The target was a DUF6916 domain-containing protein from Pseudomonadota: MELLTLEHFAAHVNETYSAQLNDNEVPFVLVEARALSTRPQQGERAAFSLLFRNGSSFLFPQQIYMMRHDSIGEVGIFLVPVAREREGFLYQAIFN

The starting nanobody, numbered sequentially rather than by an antibody scheme, was: QVQLQQSGGGLVQAGGSLRLSCAASGRTSSIVYTGWFRQAPGKEREFVGGINFLRDTITYADSVRGRFTISRDDAKATVYLQMNSLKPEDTAVYYCATAVLLSGGGLRVYEVIWGQGTQVTVSS

Modelled complex:
């Protein structure tokens, strides 16, 4: 499996990534893809963060979600809820 | 660095039971979450259940709730999936995955590590 990089996501801000839960697809809209470091350490990818929005009043727990999008195929992403919005919640993934 | 070794699995008749193991080695104190996933032939990998070590909570997919149980043995850094009342539709390759905290300062970075997979086949 190739390492995911910021470039896999940067052109797809405001696009919907889907997570398969039970028999449903749960939409997570990518609202931000941001570099956290411009000088990666030896043997490490540059760190970046992703911010996803889901509008449900249900708080999705902190866990690994199998996320799907044409840009990445299928990948397990650990999401952490980080903020409540007027409708729904924001979830963060940080890659190093 | 964390590495995962899966064990258990195999062939069992419907109604039977199996226990899968996901043993972690390396920097196991940095593991914050372990999840179980499965992939049946021709289908996408789906969530089965998981345990959050920081909140000490366990979540199950609807299709397995009441039949599957997640437990842990901290001394062995191992998470188990006990599968009871197995059905042919439970046939799949089962994977464990961990989220590992890679803390080097104030920034919380998580890496997802996958086990190698274990075949479970439930005959009717």
């Amino acid at each position: 499996m190739e390492l995911l990089t910021l470039e896999h996501f940067a052109a797809h801000v405001n696009e919907t990534y889907s997570a398969q839960l039970n028999d449903n697809e749960v939409p997570f809209v990518l609202v931000e893809a941001r570099a956290l470091s411009t000088r990666p350490q030896q043997g490490e990818r540059a760190a970046f963060s992703l911010l996803f929005r889901n509008g449900s009043s249900f708080l999705f727990p902190q866990q690994i979600y199998m996320m799907r999008h044409d840009s990445i195929g299928e990948v397990g992403i650990f999401l952490v809820p980080v903020a409540r919005e007027r409708e729904g919640f924001l979830y963060q993934a940080i890659f190093n | 660095q964390v590495q995962l070794q899966q064990s258990g699995g195999g062939l069992v008749q419907a109604g039977g039971s199996l226990r899968l193991s996901c043993a972690a080695s390396g920097r196991t104190s940095s593991i914050v979450y372990t999840g179980w996933f499965r992939q049946a032939p021709g289908k996408e990998r789906e969530f089965v259940g998981g345990i959050n070590f920081l909140r000490d909570t366990i979540t199950y997919a609807d299709s397995v709730r009441g039949r599957f149980t997640i437990s842990r043995d901290d001394a062995k850094a191992t998470v188990y999936l006990q599968m009871n009342s197995l059905k042919p539709e439970d046939t799949a390759v089962y994977y464990c995955a961990t989220a590992v905290l890679l803390s080097g300062g104030g920034l919380r970075v998580y890496e997802v590590i996958w086990g190698q997979g274990t075949q479970v086949t439930v005959s009717s």

All the structures and binding effects described here were predicted by computation, and none was measured.

The first mutant put histidine in place of Val112 in the binder's CDR3, and the predicted outcome for engagement of the target was a large loss. The valine had rested against target Ile64, whereas the mutant could not be placed reliably on the target. A larger, more polar ring was presumably a poor partner for that aliphatic side chain. The starting design remained the parent.

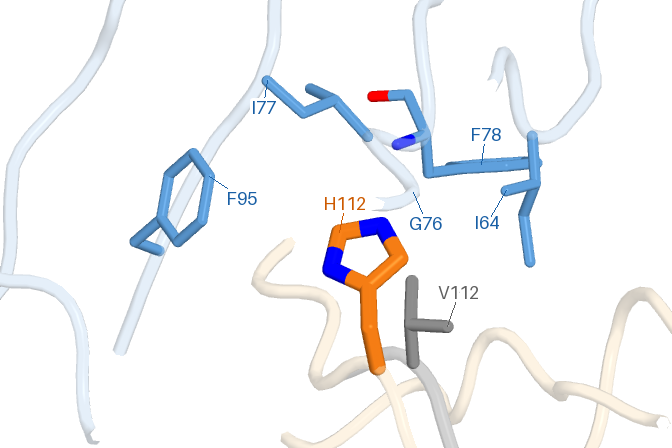
Histidine in place of Val112 near target Ile64, Phe78 and Phe95, with the old side chain gray, the new one orange and target residues blue. Only one of the repeated predictions is pictured each time, with dashes for its possible hydrogen bonds; the text goes by what most predictions agree on, which may be fewer bonds.

Next came aspartate in place of Tyr110, also in CDR3. Relative to the parent, modelled affinity was sharply lowered. The tyrosine had packed against target Phe78, and no convincing complex emerged without it. The likely cost was trading an aromatic contact for a short carboxylate beside a hydrophobic ring.

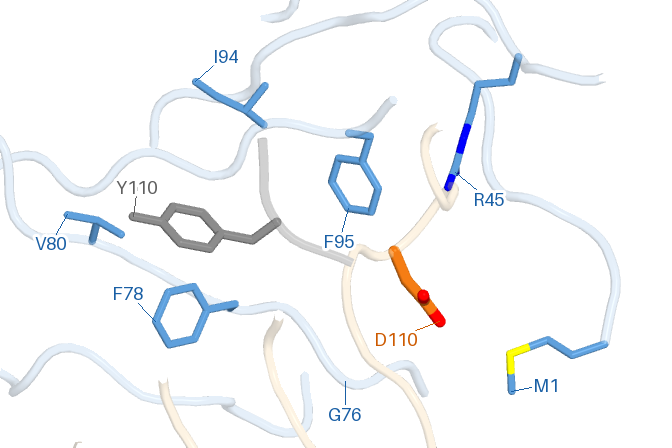
Aspartate in place of Tyr110, laid onto the parent's pose, near target Phe78, Val80 and Ile94.

The mutant with proline in place of CDR3 Val109 was predicted to bind far worse. Valine had lain across the target's C-terminal residues, Ile94, Phe95 and Asn96, while proline left the binding mode unresolved. Its ring restricts the backbone and removes the amide hydrogen, which may have kept this stretch from following the target's strand.

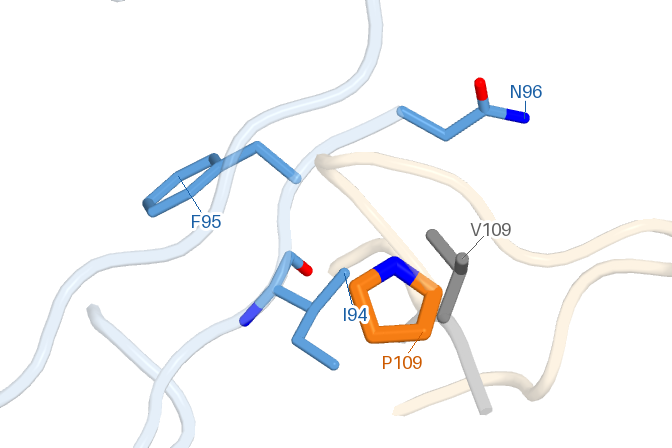
Proline in place of Val109, laid onto the parent's pose, with target Ile94, Phe95 and Asn96.

With asparagine in place of CDR3 Arg108, the computed outcome was essentially no change. Either side chain only grazed target Ile94. Elsewhere, binder Arg45 lost a backbone hydrogen bond to target Arg68 and binder Val109 slipped off target Phe95, apparently at little cost. The swap was not kept.

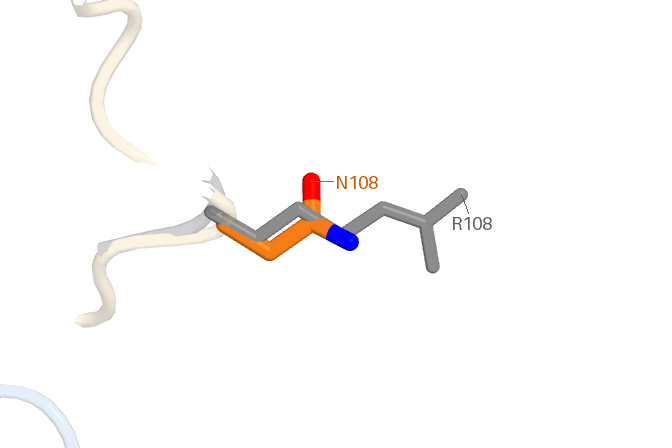
Asparagine in place of Arg108, with no target residue close enough to be drawn.

Leucine was then tried in place of the binder's Tyr110. Predicted affinity fell far below the parent's. The ring contact with target Phe78 was gone, and no dependable arrangement replaced it. Since leucine is itself hydrophobic, charge alone could not account for both losses at this position, and the reach or flat face of the tyrosine seemed to matter.

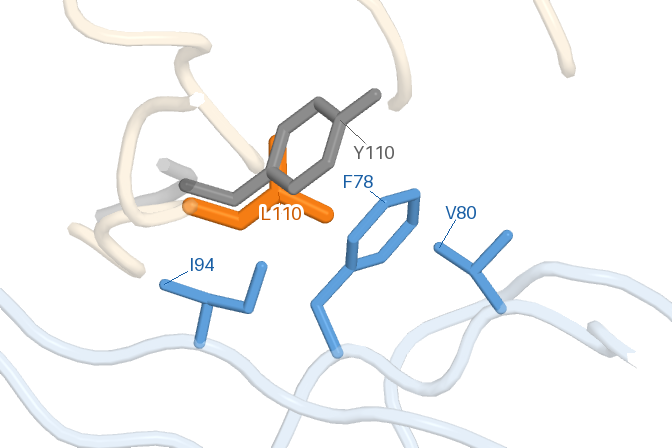
Leucine in place of Tyr110, laid onto the parent's pose, beside target Phe78, Val80 and Ile94.

A mutant carrying arginine in place of Tyr33, in CDR1, was expected to bind much more weakly. This tyrosine had spanned target Gln63, Ile64 and Phe78, and with arginine the binder had no well-defined position. A flexible, charged chain was probably ill suited to covering that largely nonpolar patch.

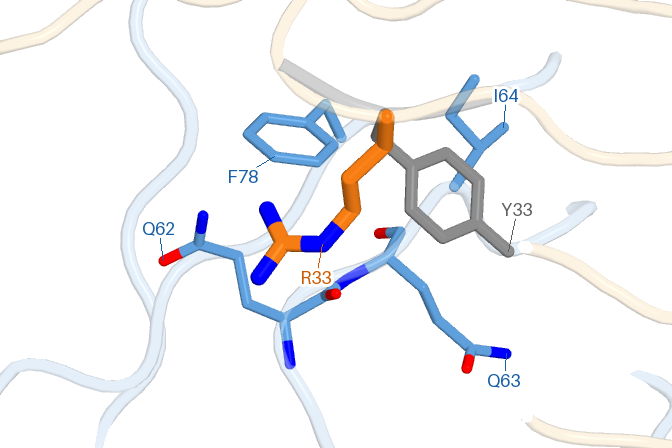
Arginine in place of Tyr33, laid onto the parent's pose, near target Gln63, Ile64 and Phe78.

The predicted result of proline in place of Gly104, in CDR3, was an improvement in binding. Glycine had made no consistent contact, and proline merely brushed target Asn96, although binder Trp114 also picked up a contact with target Met1. So little new surface hardly explained the gain; the proline may have stiffened the loop in a useful conformation. This mutant became the parent.

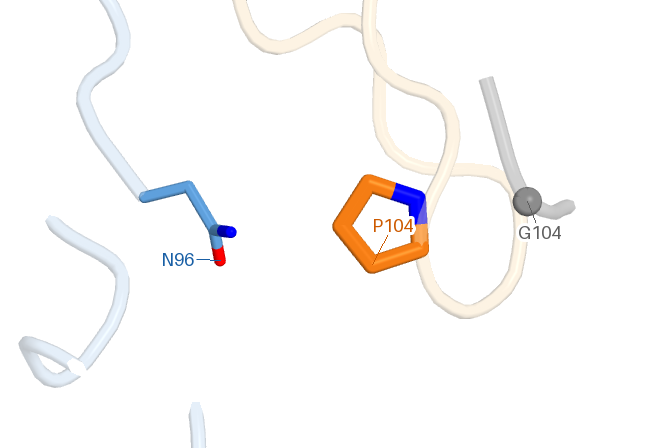
Proline in place of Gly104, with target Asn96.

On that background, glutamate went in place of the binder's Tyr110. Against the new parent, computed affinity was greatly reduced. In the parent, the tyrosine lay on target Phe78 while its backbone hydrogen-bonded to the backbone of target Ile94; the mutant gave no trustworthy complex. Glutamate could in principle have made the same backbone bond, which again pointed to the side chain.

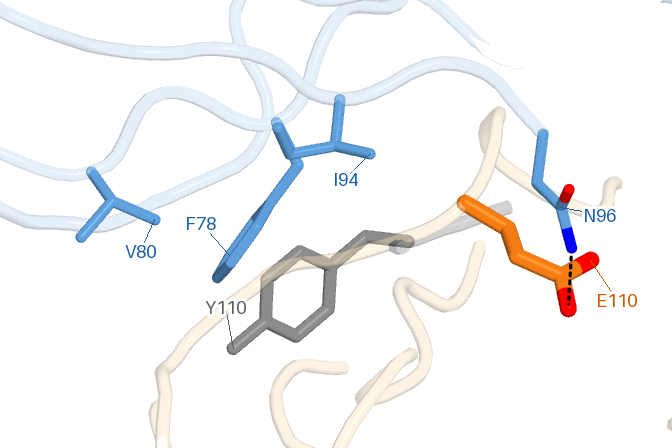
Glutamate in place of Tyr110, near target Phe78, Val80, Ile94 and Asn96.

With asparagine in place of Tyr33, the nanobody was modelled as binding far worse. The tyrosine's packing across target Gln63, Ile64 and Phe78 gave way to an uncertain placement of the whole binder. Asparagine carried no charge, but it was probably too short and polar to cover the same surface.

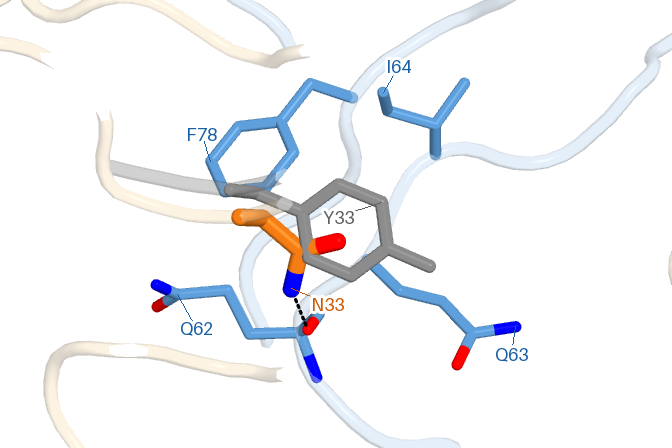
Asparagine in place of Tyr33, near target Gln62, Gln63, Ile64 and Phe78.

Putting leucine in place of Ala99, at the base of CDR3, brought a severe loss in predicted binding. The alanine methyl had been tucked against target Ile64 and Phe78, and the leucine mutant could not be seated with any certainty. The chemistry suited those neighbours, so the likelier trouble was a lack of room.

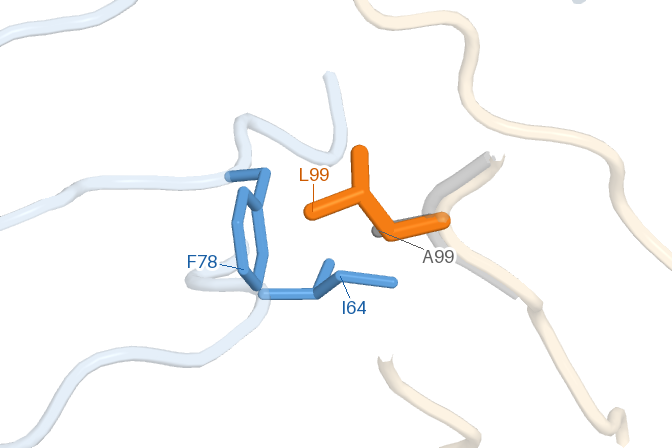
Leucine in place of Ala99, laid onto the parent's pose, with target Ile64 and Phe78.

Another swap put glutamine in place of the binder's Tyr33. Compared with the parent, expected affinity dropped steeply. No credible complex formed to show what became of the contacts with target Gln63, Ile64 and Phe78. A longer amide thus failed as asparagine and arginine had, suggesting that the patch needed a broad ring.

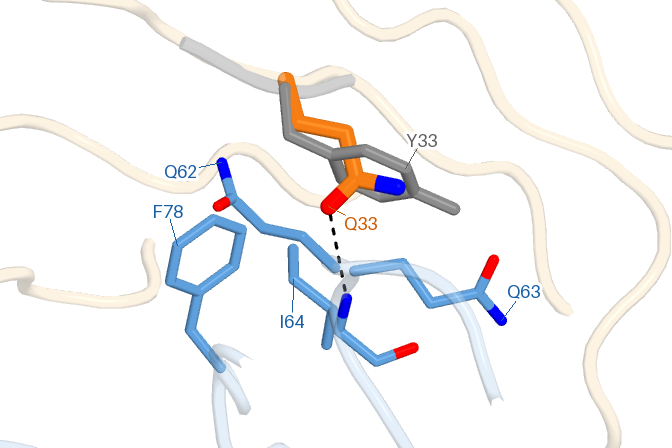
Glutamine in place of Tyr33, beside target Gln62, Gln63, Ile64 and Phe78.

The mutant with aspartate in place of Asn52, in CDR2, was predicted to bind better. Asparagine had hydrogen-bonded to the backbone of target Gln62, and aspartate also bonded to that residue, while binder Trp114 lost its contact with target Met1. Nearly the same shape but a stronger acceptor, the carboxylate may have made a better partner for this polar loop. The swap joined Pro104 in the parent.

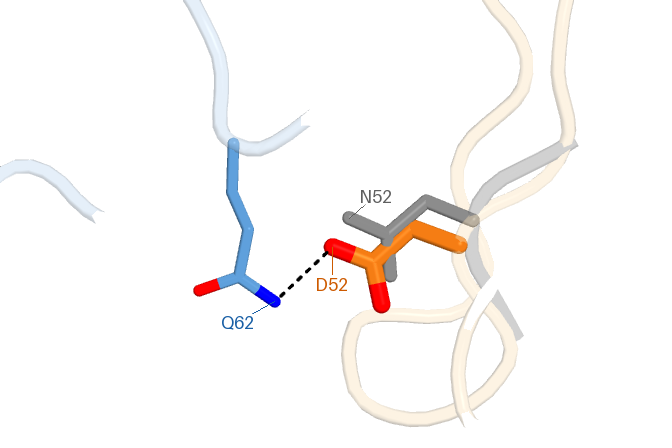
Aspartate in place of Asn52, with target Gln62.

For tryptophan in place of the binder's Val109, the modelled outcome was a large loss of binding. The indole kept target Ile94 and Asn96, gave up Phe95 and reached Leu36 and Ala47. Binder Leu102 gained packing on target Asn96, and binder Glu46 no longer sat near the like charge of target Asp23. However, binder Phe47 came off target Leu21, and binder Ala99 came off target Ile64. The bulky ring seemed to have bought peripheral contacts by disturbing the central fit.

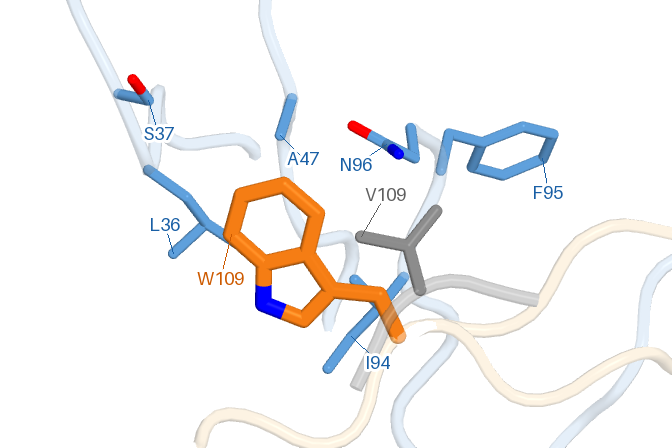
Tryptophan in place of Val109, among target Leu36, Ala47, Ile94, Phe95 and Asn96.

Glycine was then put in place of Arg55, in CDR2. Predicted affinity was neither appreciably raised nor lowered. Arginine had only skimmed target Gln62, and glycine made no lasting contact, so the long side chain appeared to contribute little. The parent stayed as it was.

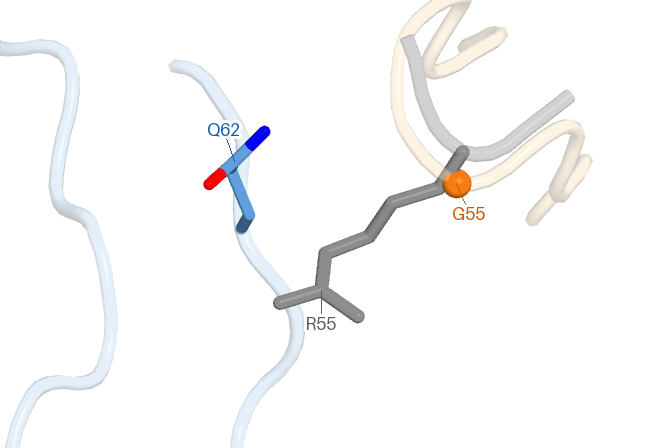
Glycine in place of Arg55, with target Gln62.

The mutant bearing phenylalanine in place of CDR3 Leu107 was computed to bind about as well as the parent. Leucine had made glancing contact with target Leu36 and Ala47, whereas phenylalanine settled against Leu36. Fuller packing at this edge evidently counted for little, and the swap was not carried forward.

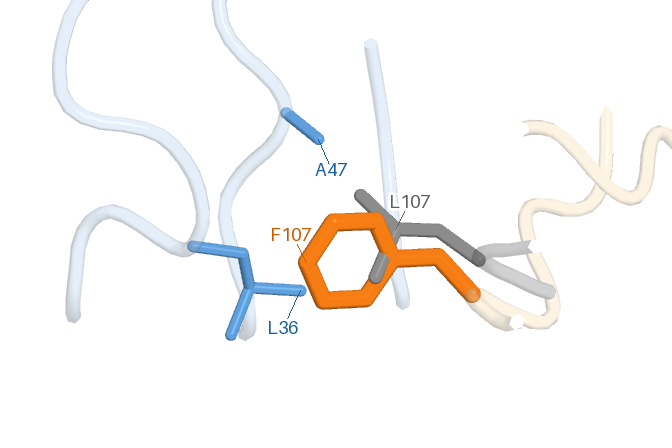
Phenylalanine in place of Leu107, with target Leu36 and Ala47.

The effect of isoleucine in place of the binder's Val109 was no real change in predicted binding. Both lay against target Ile94, Phe95 and Asn96. Unlike proline or tryptophan, isoleucine preserved the beta-branched aliphatic shape, and its extra carbon seemed to fit without adding anything useful. Valine was retained.

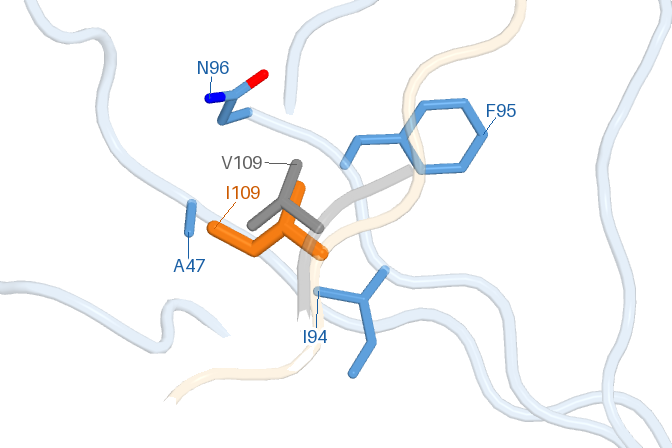
Isoleucine in place of Val109, near target Ala47, Ile94, Phe95 and Asn96.

Isoleucine was also tried in place of CDR3 Leu102. Modelled affinity stayed about level with the parent's. Each isomer just reached target Asn96, so moving the branch point presumably had little to act on, and the parent kept its leucine.

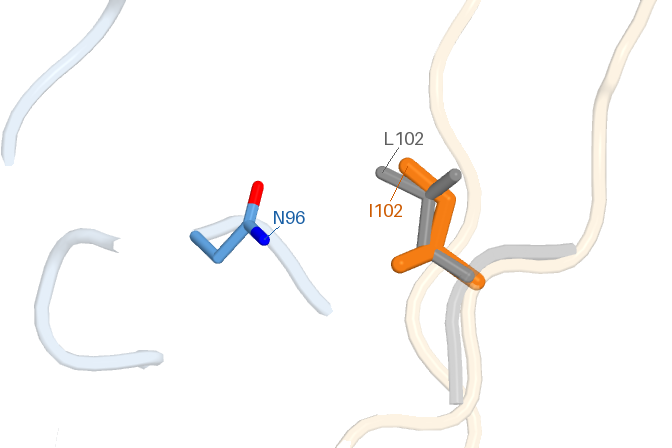
Isoleucine in place of Leu102, with target Asn96.

With glutamate in place of Arg55, the nanobody was expected to bind about equally well. Glutamate touched target Gln62 as lightly as arginine had. Neither removing nor reversing the charge had mattered, which argued against an electrostatic role for this position, and arginine remained.

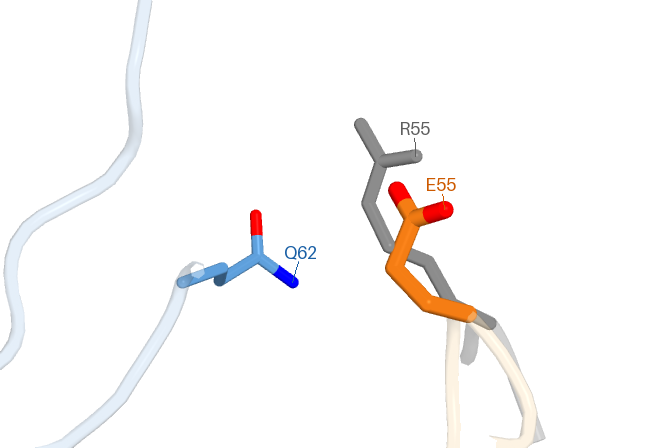
Glutamate in place of Arg55, with target Gln62.

The predicted consequence of proline in place of the binder's Asp52 was a heavy loss of binding. Aspartate had held a hydrogen bond to target Gln62, while proline kept no stable contact with the target. Losing the polar link that both asparagine and aspartate supplied was a plausible cause, though proline may also have distorted CDR2.

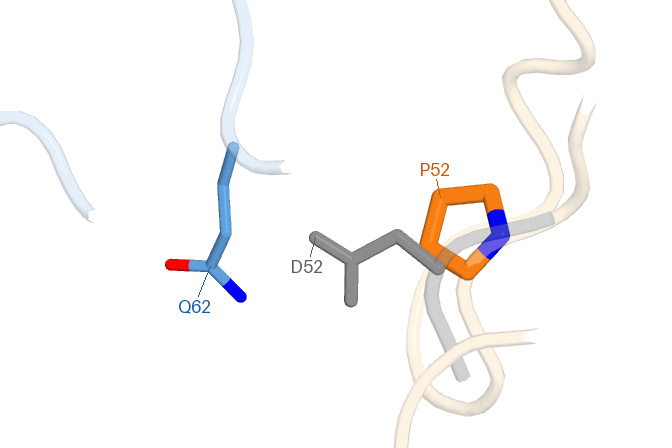
Proline in place of Asp52, with target Gln62.

The best design overall carried proline in place of Gly104 and aspartate in place of Asn52. It was predicted to bind far better than the starting nanobody, with moderate confidence in the modelled interface.

Its sequence was: QVQLQQSGGGLVQAGGSLRLSCAASGRTSSIVYTGWFRQAPGKEREFVGGIDFLRDTITYADSVRGRFTISRDDAKATVYLQMNSLKPEDTAVYYCATAVLLSPGGLRVYEVIWGQGTQVTVSS

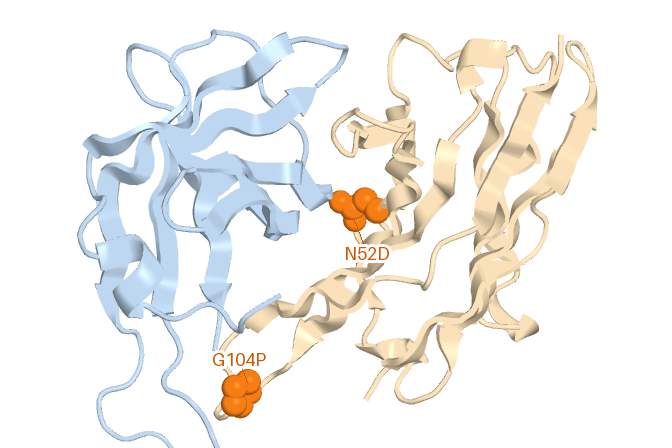
The whole final complex, with the target pale blue, the binder pale orange and the side chains that differ from the start as orange spheres.

Taken together, the predictions favored a binder that fitted closely over the target's hydrophobic patch at Ile64 and Phe78. On the binder, that meant tyrosines at 33 and 110, a side chain as small as alanine at 99, and a compact nonpolar one such as valine at 112. Position 109 was best served by valine or isoleucine against the target's C terminus. Around this core, the predictions preferred aspartate at 52, hydrogen-bonded to target Gln62, and proline at 104, possibly for its effect on the loop's shape.

The binder's framework completed the modelled interface, with Phe37 on target Ile64 and Met66, Arg45 and Trp114 on target Met66, and Phe47 on target Leu21 and Gln63. Binder Glu44 formed a salt bridge with target Arg68, and binder Asp62 hydrogen-bonded to target Asn22. These positions were never swapped, so their preferences remained untested.

The predictions argued against polar or charged replacements for either tyrosine, against leucine at 110 and histidine at 112, against much added bulk at 99 or 109, and against proline at 52 or 109. The swaps tried at binder positions 55, 102, 107 and 108, on the fringe of the interface, were tolerated but offered no predicted gain.